# Nanobody variants against a Bacteroidota DUF721 domain-containing protein

The target was a DUF721 domain-containing protein from Bacteroidota.

Target sequence: MRQKNDFTLAEAMRAMIQEYRLGTQLNEVRIQGLWAKLMGKTISTYTSQITVRKGVLYLTILSGPLKHELSYAKDKIRDLINEELGESYIQDVVIR

Starting nanobody, numbered sequentially along the chain, as is the target: EVQLVESGGGVVQPGGSLRLSCAASGFLIRNSVMGWVRQAPGKGPEWVSAILGRRGKTYYADSVKGRFTISRDNSKNTLYLQMNSLRPEDTALYYCAKQDPFFLPSSIDISSQGTLVTVSS

The predicted pose of the binder on its target:
């Protein structure tokens, strides 16, 4: 009978993260996971890319009207995300 | 509730191929850190491969690099591992895993059953 060994298997998965020093990449994935919660289903559905480079959040929005509306709220988006992360990680937002 | 259900294991000869699948529910794999881990008989568990977030960047353990390919179908919320040029040392119980993006050690979700891959003549 095999026993579930979540702790040891979890350590195996974490070894990859440590080996490649993926700490900063995790903030990008955290933002991706938070996006629907913060902005709602409609905005999340039209968002095709969520990436971060050098403190800049790049958002690709597949709707022209939504892109225009969100471009007006870039400072609020930055502040909401930084509040959820608990740090001033995002310095600027670019909507594409 | 996070659920991960893997399948696709079996018995194959050295040099053969298998494709593992992992159906995920309760979260979106495209927004997550997803991976495969394995545990061979008499050995400790080891990570195999990972795919991260919307960028989909992939990572491989040196022991499988060039032979295994991780991929996913975001519309079906399903993770895959294509295993080619299989060797007897790849024999293991394979699990799919989701790493908590806030990097909390106790928050990793790993499939409960695993899928057995046996490589033998």

All structures and binding changes described here were predicted by computation, and none was measured.

## 1. F102Y

The F102Y mutant was predicted to associate less readily than the template, meaning the best design so far, here the starting nanobody. Binder Phe102 had rested against target Arg30 and Leu34, whereas tyrosine gave no reliable pose. The added hydroxyl may have been costly to bury there.

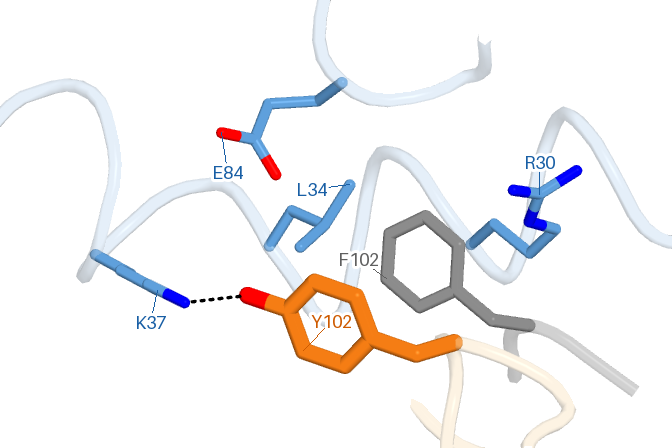
F102Y, with the old side chain in gray, the new one in orange, and target Arg30, Leu34, Lys37 and Glu84 in blue. Dashes in these pictures mark polar contacts in a single prediction; some don't hold up in repeat predictions, and the text doesn't count them.

## 2. R55N

As a result of R55N, predicted affinity fell. Binder Arg55 had formed a salt bridge with target Glu28 and a hydrogen bond to the backbone of Val52, despite the like charge of target Arg53 nearby. The mutant could not be placed with confidence, but a short, neutral asparagine probably could not replace those interactions.

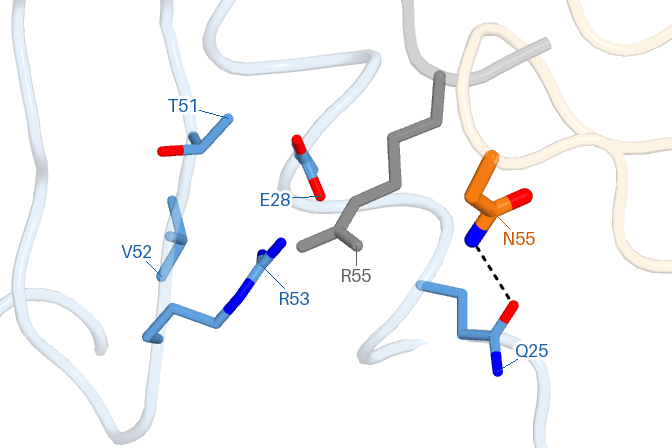
R55N beside target Glu28, Thr51, Val52 and Arg53.

## 3. A50T

With A50T, the modelled interaction was disfavoured. Binder Ala50 had lain against target Met16, and the mutant's pose was uncertain. A branched, partly polar threonine may have fitted poorly where a methyl group had sufficed.

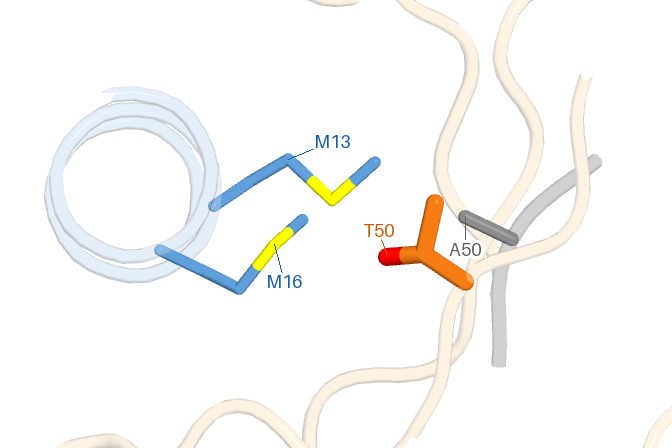
A50T with target Met13 and Met16.

## 4. F102D

The F102D mutant was expected to bind less readily than the template. No dependable pose emerged to show what replaced the ring's contacts with target Arg30 and Leu34. Aspartate might in principle pair with the arginine, but the result suggested that nonpolar packing mattered more here.

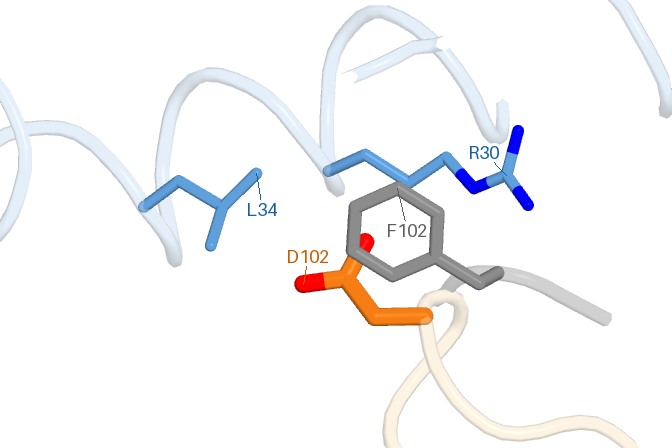
F102D with target Arg30 and Leu34.

## 5. N31Y

N31Y cost the binder some computed affinity. Its Asn31 had leaned on target Gln32, and with tyrosine the arrangement was unresolved. The ring may have been too large for this spot on the target helix.

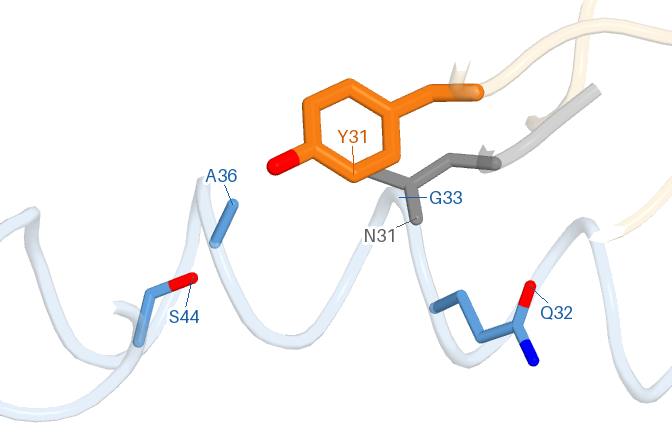
N31Y near target Gln32, Gly33, Ala36 and Ser44.

## 6. V33F

With V33F, interaction was predicted to be less favourable, so the starting nanobody remained the template. Binder Val33 had only grazed target Met13, Leu26 and Val29. Phenylalanine gave no trustworthy pose, perhaps because the gap among these residues was too small for a ring.

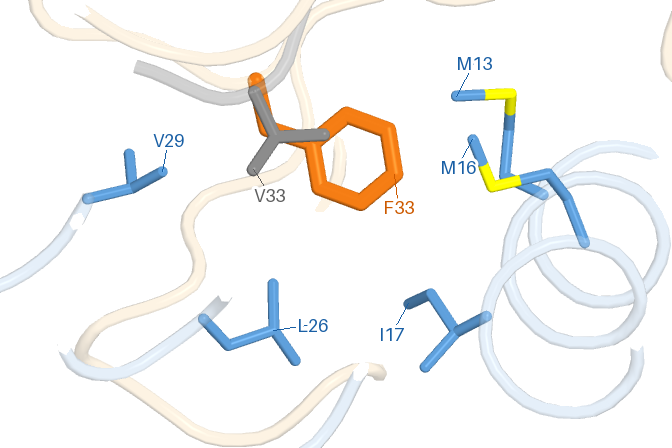
V33F among target Met13, Met16, Ile17, Leu26 and Val29.

## 7. Y59V

The Y59V mutant was predicted to associate far more readily, and it became the template. Binder Tyr59 had contacted target Met16, Tyr20 and Leu22 and hydrogen-bonded to Gln25. Valine kept only the packing against Met16 and Tyr20, and the nanobody shifted.

Binder Trp47 left target Met16 for Leu9 and Met13, gaining a hydrogen bond to the Leu9 backbone. Meanwhile, binder Val37 and Pro45 lost touch with target Met13 and Thr8, respectively. Since valine itself touched less, the benefit probably came from letting the neighbouring tryptophan settle better on the hydrophobic face of the helix.

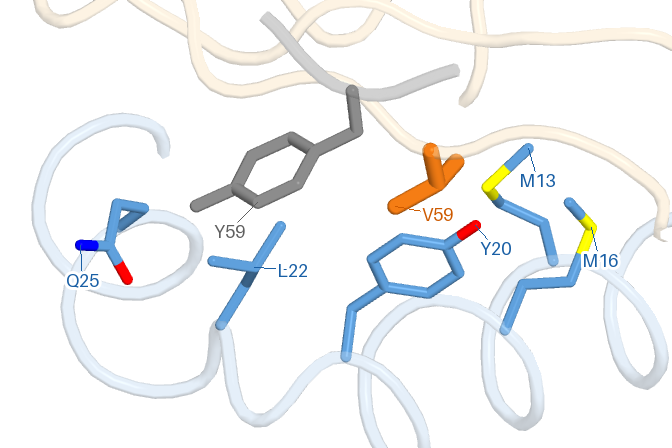
Y59V with target Met13, Met16, Tyr20, Leu22 and Gln25.

## 8. S32Y and I110E

As a result of S32Y and I110E, much predicted affinity was lost. Binder Ser32 had brushed target Val29, while Tyr32 lay on target Gly33 in a shifted pose. Binder Ile110 had shared a main-chain hydrogen bond with target Gln3, but glutamate found no lasting partner.

Although binder Asn31 and Arg54 gained hydrogen bonds, the bond from binder Trp47 to target Leu9 disappeared. The loss could not be assigned to either change alone.

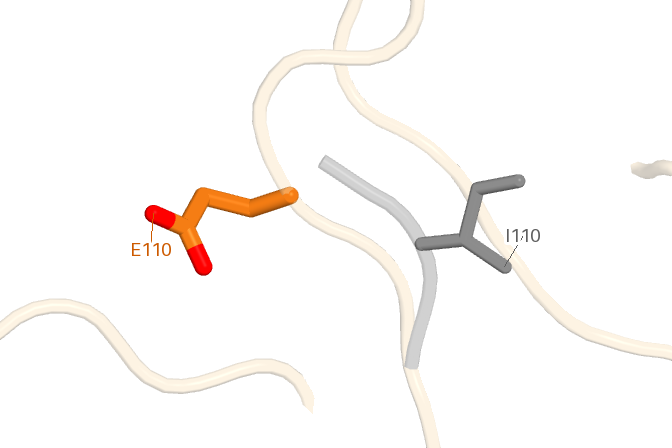
I110E, with the old binder laid onto the new pose and no target residue close enough to draw.

## 9. V33F and S107T

With V33F and S107T together, the modelled interaction was strongly disfavoured. In the template, binder Val33 packed against target Val29, and binder Ser107 skimmed target Asn5 and Ala10. The mutant had no reliable pose. V33F was the likelier cause, given its result on the earlier template, but S107T was not tested alone.

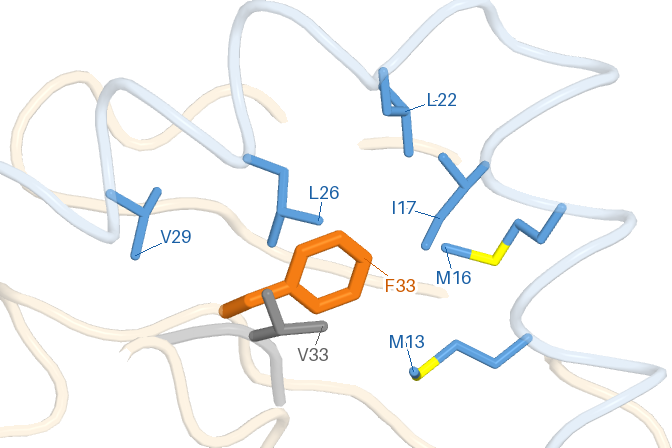
V33F with target Met13, Ile17, Leu22, Leu26 and Val29.

## 10. S32M

The S32M mutant was computed to associate far less readily than the template. Binder Ser32 had made only glancing contact with target Val29, and methionine left the pose uncertain. So faint a contact did not explain so large a loss.

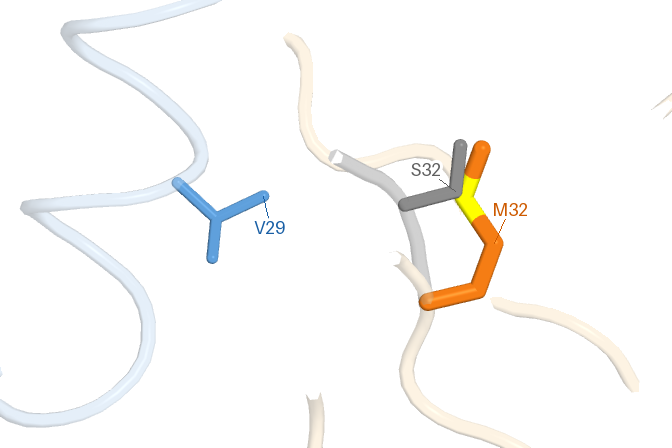
S32M beside target Val29.

## 11. S32F

Following S32F, predicted affinity dropped sharply. The ring, like the serine, scarcely reached target Val29. Elsewhere, binder Val33 lost its packing against that valine, binder Arg54 its hydrogen bond to target Gln32, and binder Gln99 its contact with target Met13. Bulk at position 32 seemed to disturb other contacts while adding little of its own.

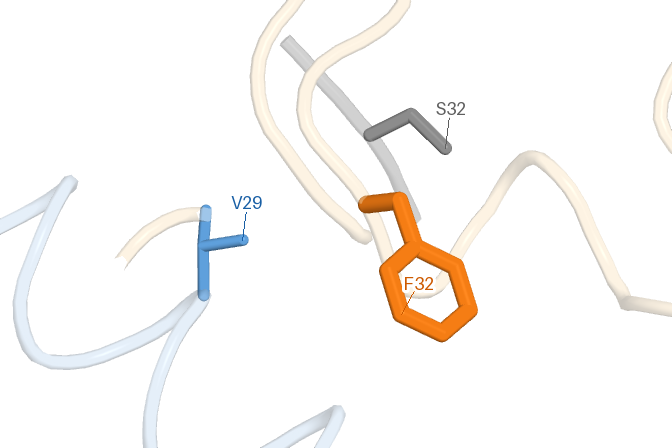
S32F beside target Val29.

## 12. R54Q

With R54Q, interaction was predicted to be favoured, and the change joined Y59V in the template. Binder Arg54 had hydrogen-bonded to target Gln32 and the backbone of Ser48. Glutamine packed against target Gln32 and Gln49, bonded to the Ile50 backbone, and held Gln32 through its own main chain.

Binder Arg30 also gained a hydrogen bond to the target Ser48 backbone, while binder Asp109 lost a salt bridge with target Arg2. The shorter amide, able both to donate and to accept hydrogen bonds, may have been a better match for this target strand.

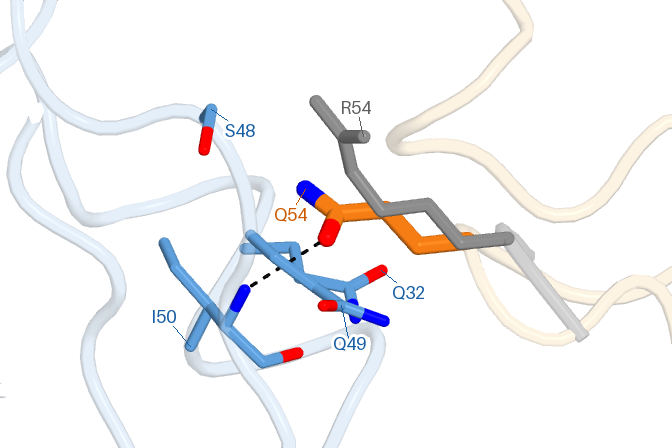
R54Q with target Gln32, Ser48, Gln49 and Ile50.

## 13. S32N and S106N

The mutant carrying S32N and S106N was expected to associate more readily, and both changes entered the template. Binder residue 32 exchanged a light touch on target Val29 for one on Gly33. Binder Ser106 had lacked a steady partner, whereas Asn106 rested against target Gln3.

Binder Asn31 gained a main-chain hydrogen bond with target Gly33, and binder Phe103 and Pro105 picked up target Ile17 and Phe7, respectively. These modest polar changes may have helped both loops settle, though their contributions could not be separated.

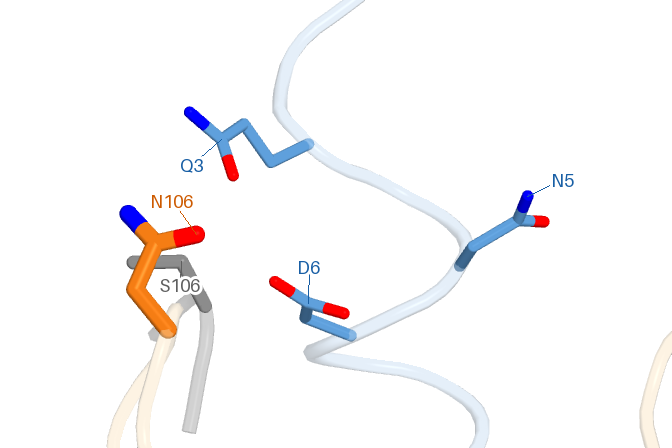
S106N near target Gln3, Asn5 and Asp6.

## 14. V59Y and F102I

As a result of V59Y and F102I, computed affinity fell steeply. The restored tyrosine kept target Met16 and Tyr20 but traded Met13 for Leu22. Binder Phe102 had spanned target Arg30, Leu34 and Leu85, of which isoleucine retained only Leu34.

The pose shifted, and binder Trp47 moved from target Leu9 and Met13 back to Met16 and Glu19. This resembled the starting arrangement, suggesting that residue 59 influenced how the nanobody sat, although both changes could have contributed.

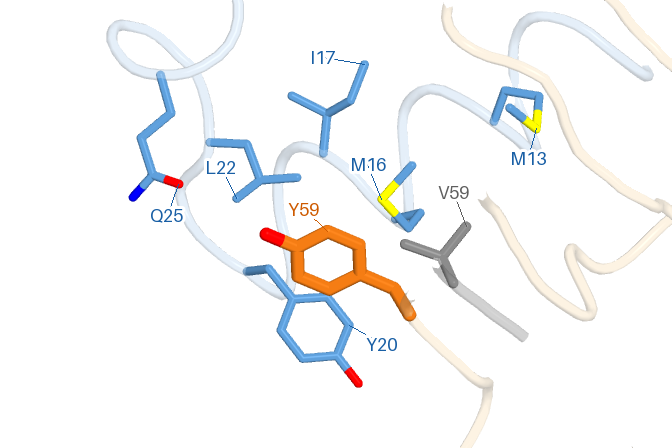
V59Y with target Met13, Met16, Tyr20 and Leu22.

## 15. L52W

With L52W, the predicted interaction was heavily disfavoured. Binder Leu52 had nestled against target Ile17 and Leu22, and tryptophan yielded no convincing pose. A broad, rigid indole probably overfilled a site that suited a smaller aliphatic side chain.

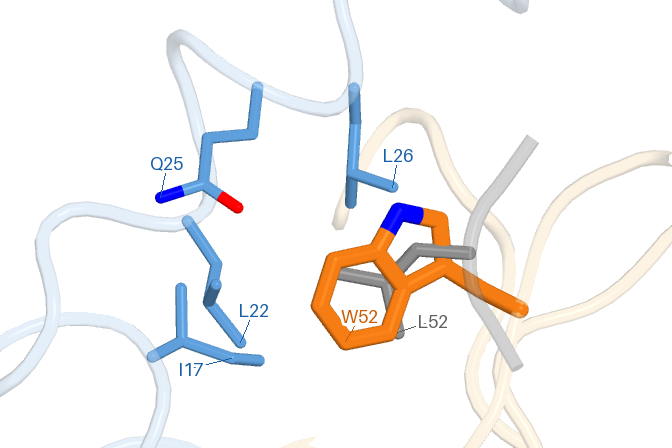
L52W among target Ile17, Leu22, Gln25 and Leu26.

## 16. Q99W

The Q99W mutant was predicted to bind much less readily than the template. Binder Gln99 had touched target Ala10 and Met13, but tryptophan kept only Met13. New contacts appeared, including a hydrogen bond from binder Lys65 to target Tyr20. However, binder Trp47 lost its bond to the target Leu9 backbone, and binder Ala50 and Leu52 came away from target Met13 and Ile17, respectively. The extra bulk may have loosened the fit along the helix.

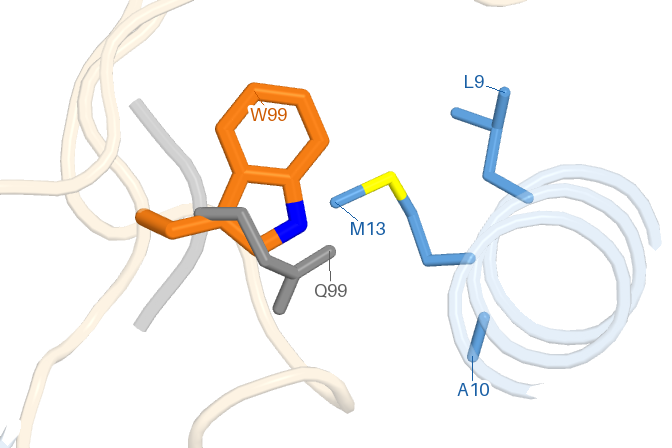
Q99W with target Leu9, Ala10 and Met13.

## 17. F102I

With F102I alone, modelled affinity declined, and the template stood. Isoleucine kept target Leu34 and reached Glu84, but gave up Arg30 and Leu85. As the pose shifted, binder Pro101 slid from target Val29 toward Gly33 and Leu34, and binder Leu52 lost target Ile17.

Hydrophobicity alone apparently could not replace the flat ring. The loss was smaller than in mutant 14, implying that V59Y had added to the damage there.

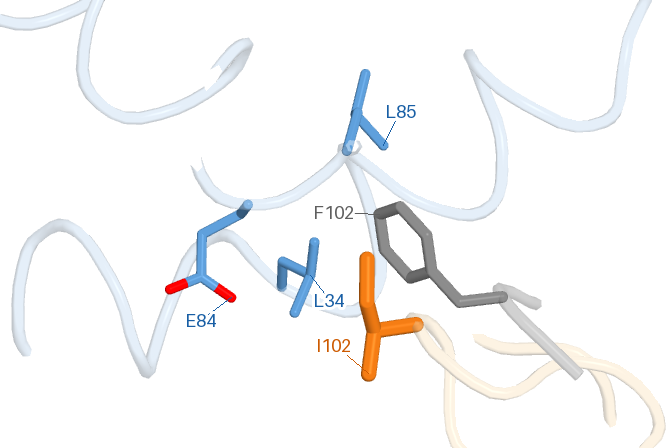
F102I, with the old binder laid onto the new pose, beside target Leu34, Glu84 and Leu85.

## The final design and the target's preferences

The best-ranked design was mutant 13, carrying S32N, R54Q, Y59V and S106N. It was predicted to bind far better than the start, and its interface was modelled with confidence.

Final sequence: EVQLVESGGGVVQPGGSLRLSCAASGFLIRNNVMGWVRQAPGKGPEWVSAILGQRGKTVYADSVKGRFTISRDNSKNTLYLQMNSLRPEDTALYYCAKQDPFFLPNSIDISSQGTLVTVSS

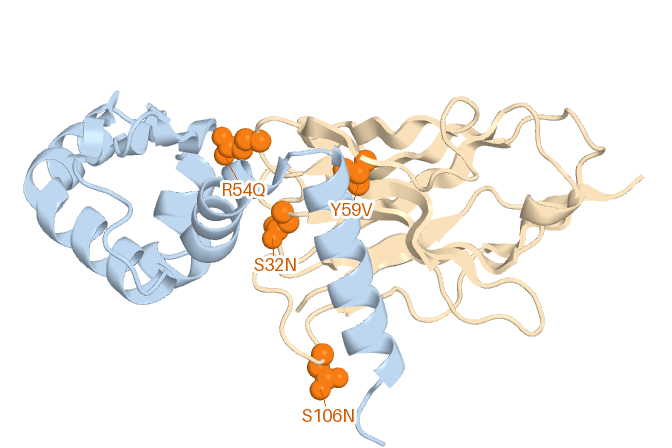
The whole final complex, with the target in pale blue, the binder in pale orange, and side chains that differ from the start as orange spheres.

The predictions favoured a close, largely nonpolar fit to the target's helical surface from Leu9 to Leu26, supplied by binder Trp47, Ala50, Leu52, Val59, Gln99, Phe103 and Ile108. Valine in place of tyrosine at 59 gave the largest predicted gain. Against target Arg30, Leu34 and Leu85, phenylalanine at binder position 102 was preferred to tyrosine, aspartate or isoleucine.

Along the target strand, the models favoured polar partners for the backbone: binder Gln54, and binder Arg55 with its salt bridge to target Glu28. Asparagines at binder positions 32 and 106 were favoured as a pair.

The main thing to avoid, by these predictions, was added bulk at binder positions 31, 33, 50, 52 and 99, or a large hydrophobic residue at 32. Even where a side chain hardly touched the target, there was not necessarily room for a much bigger one.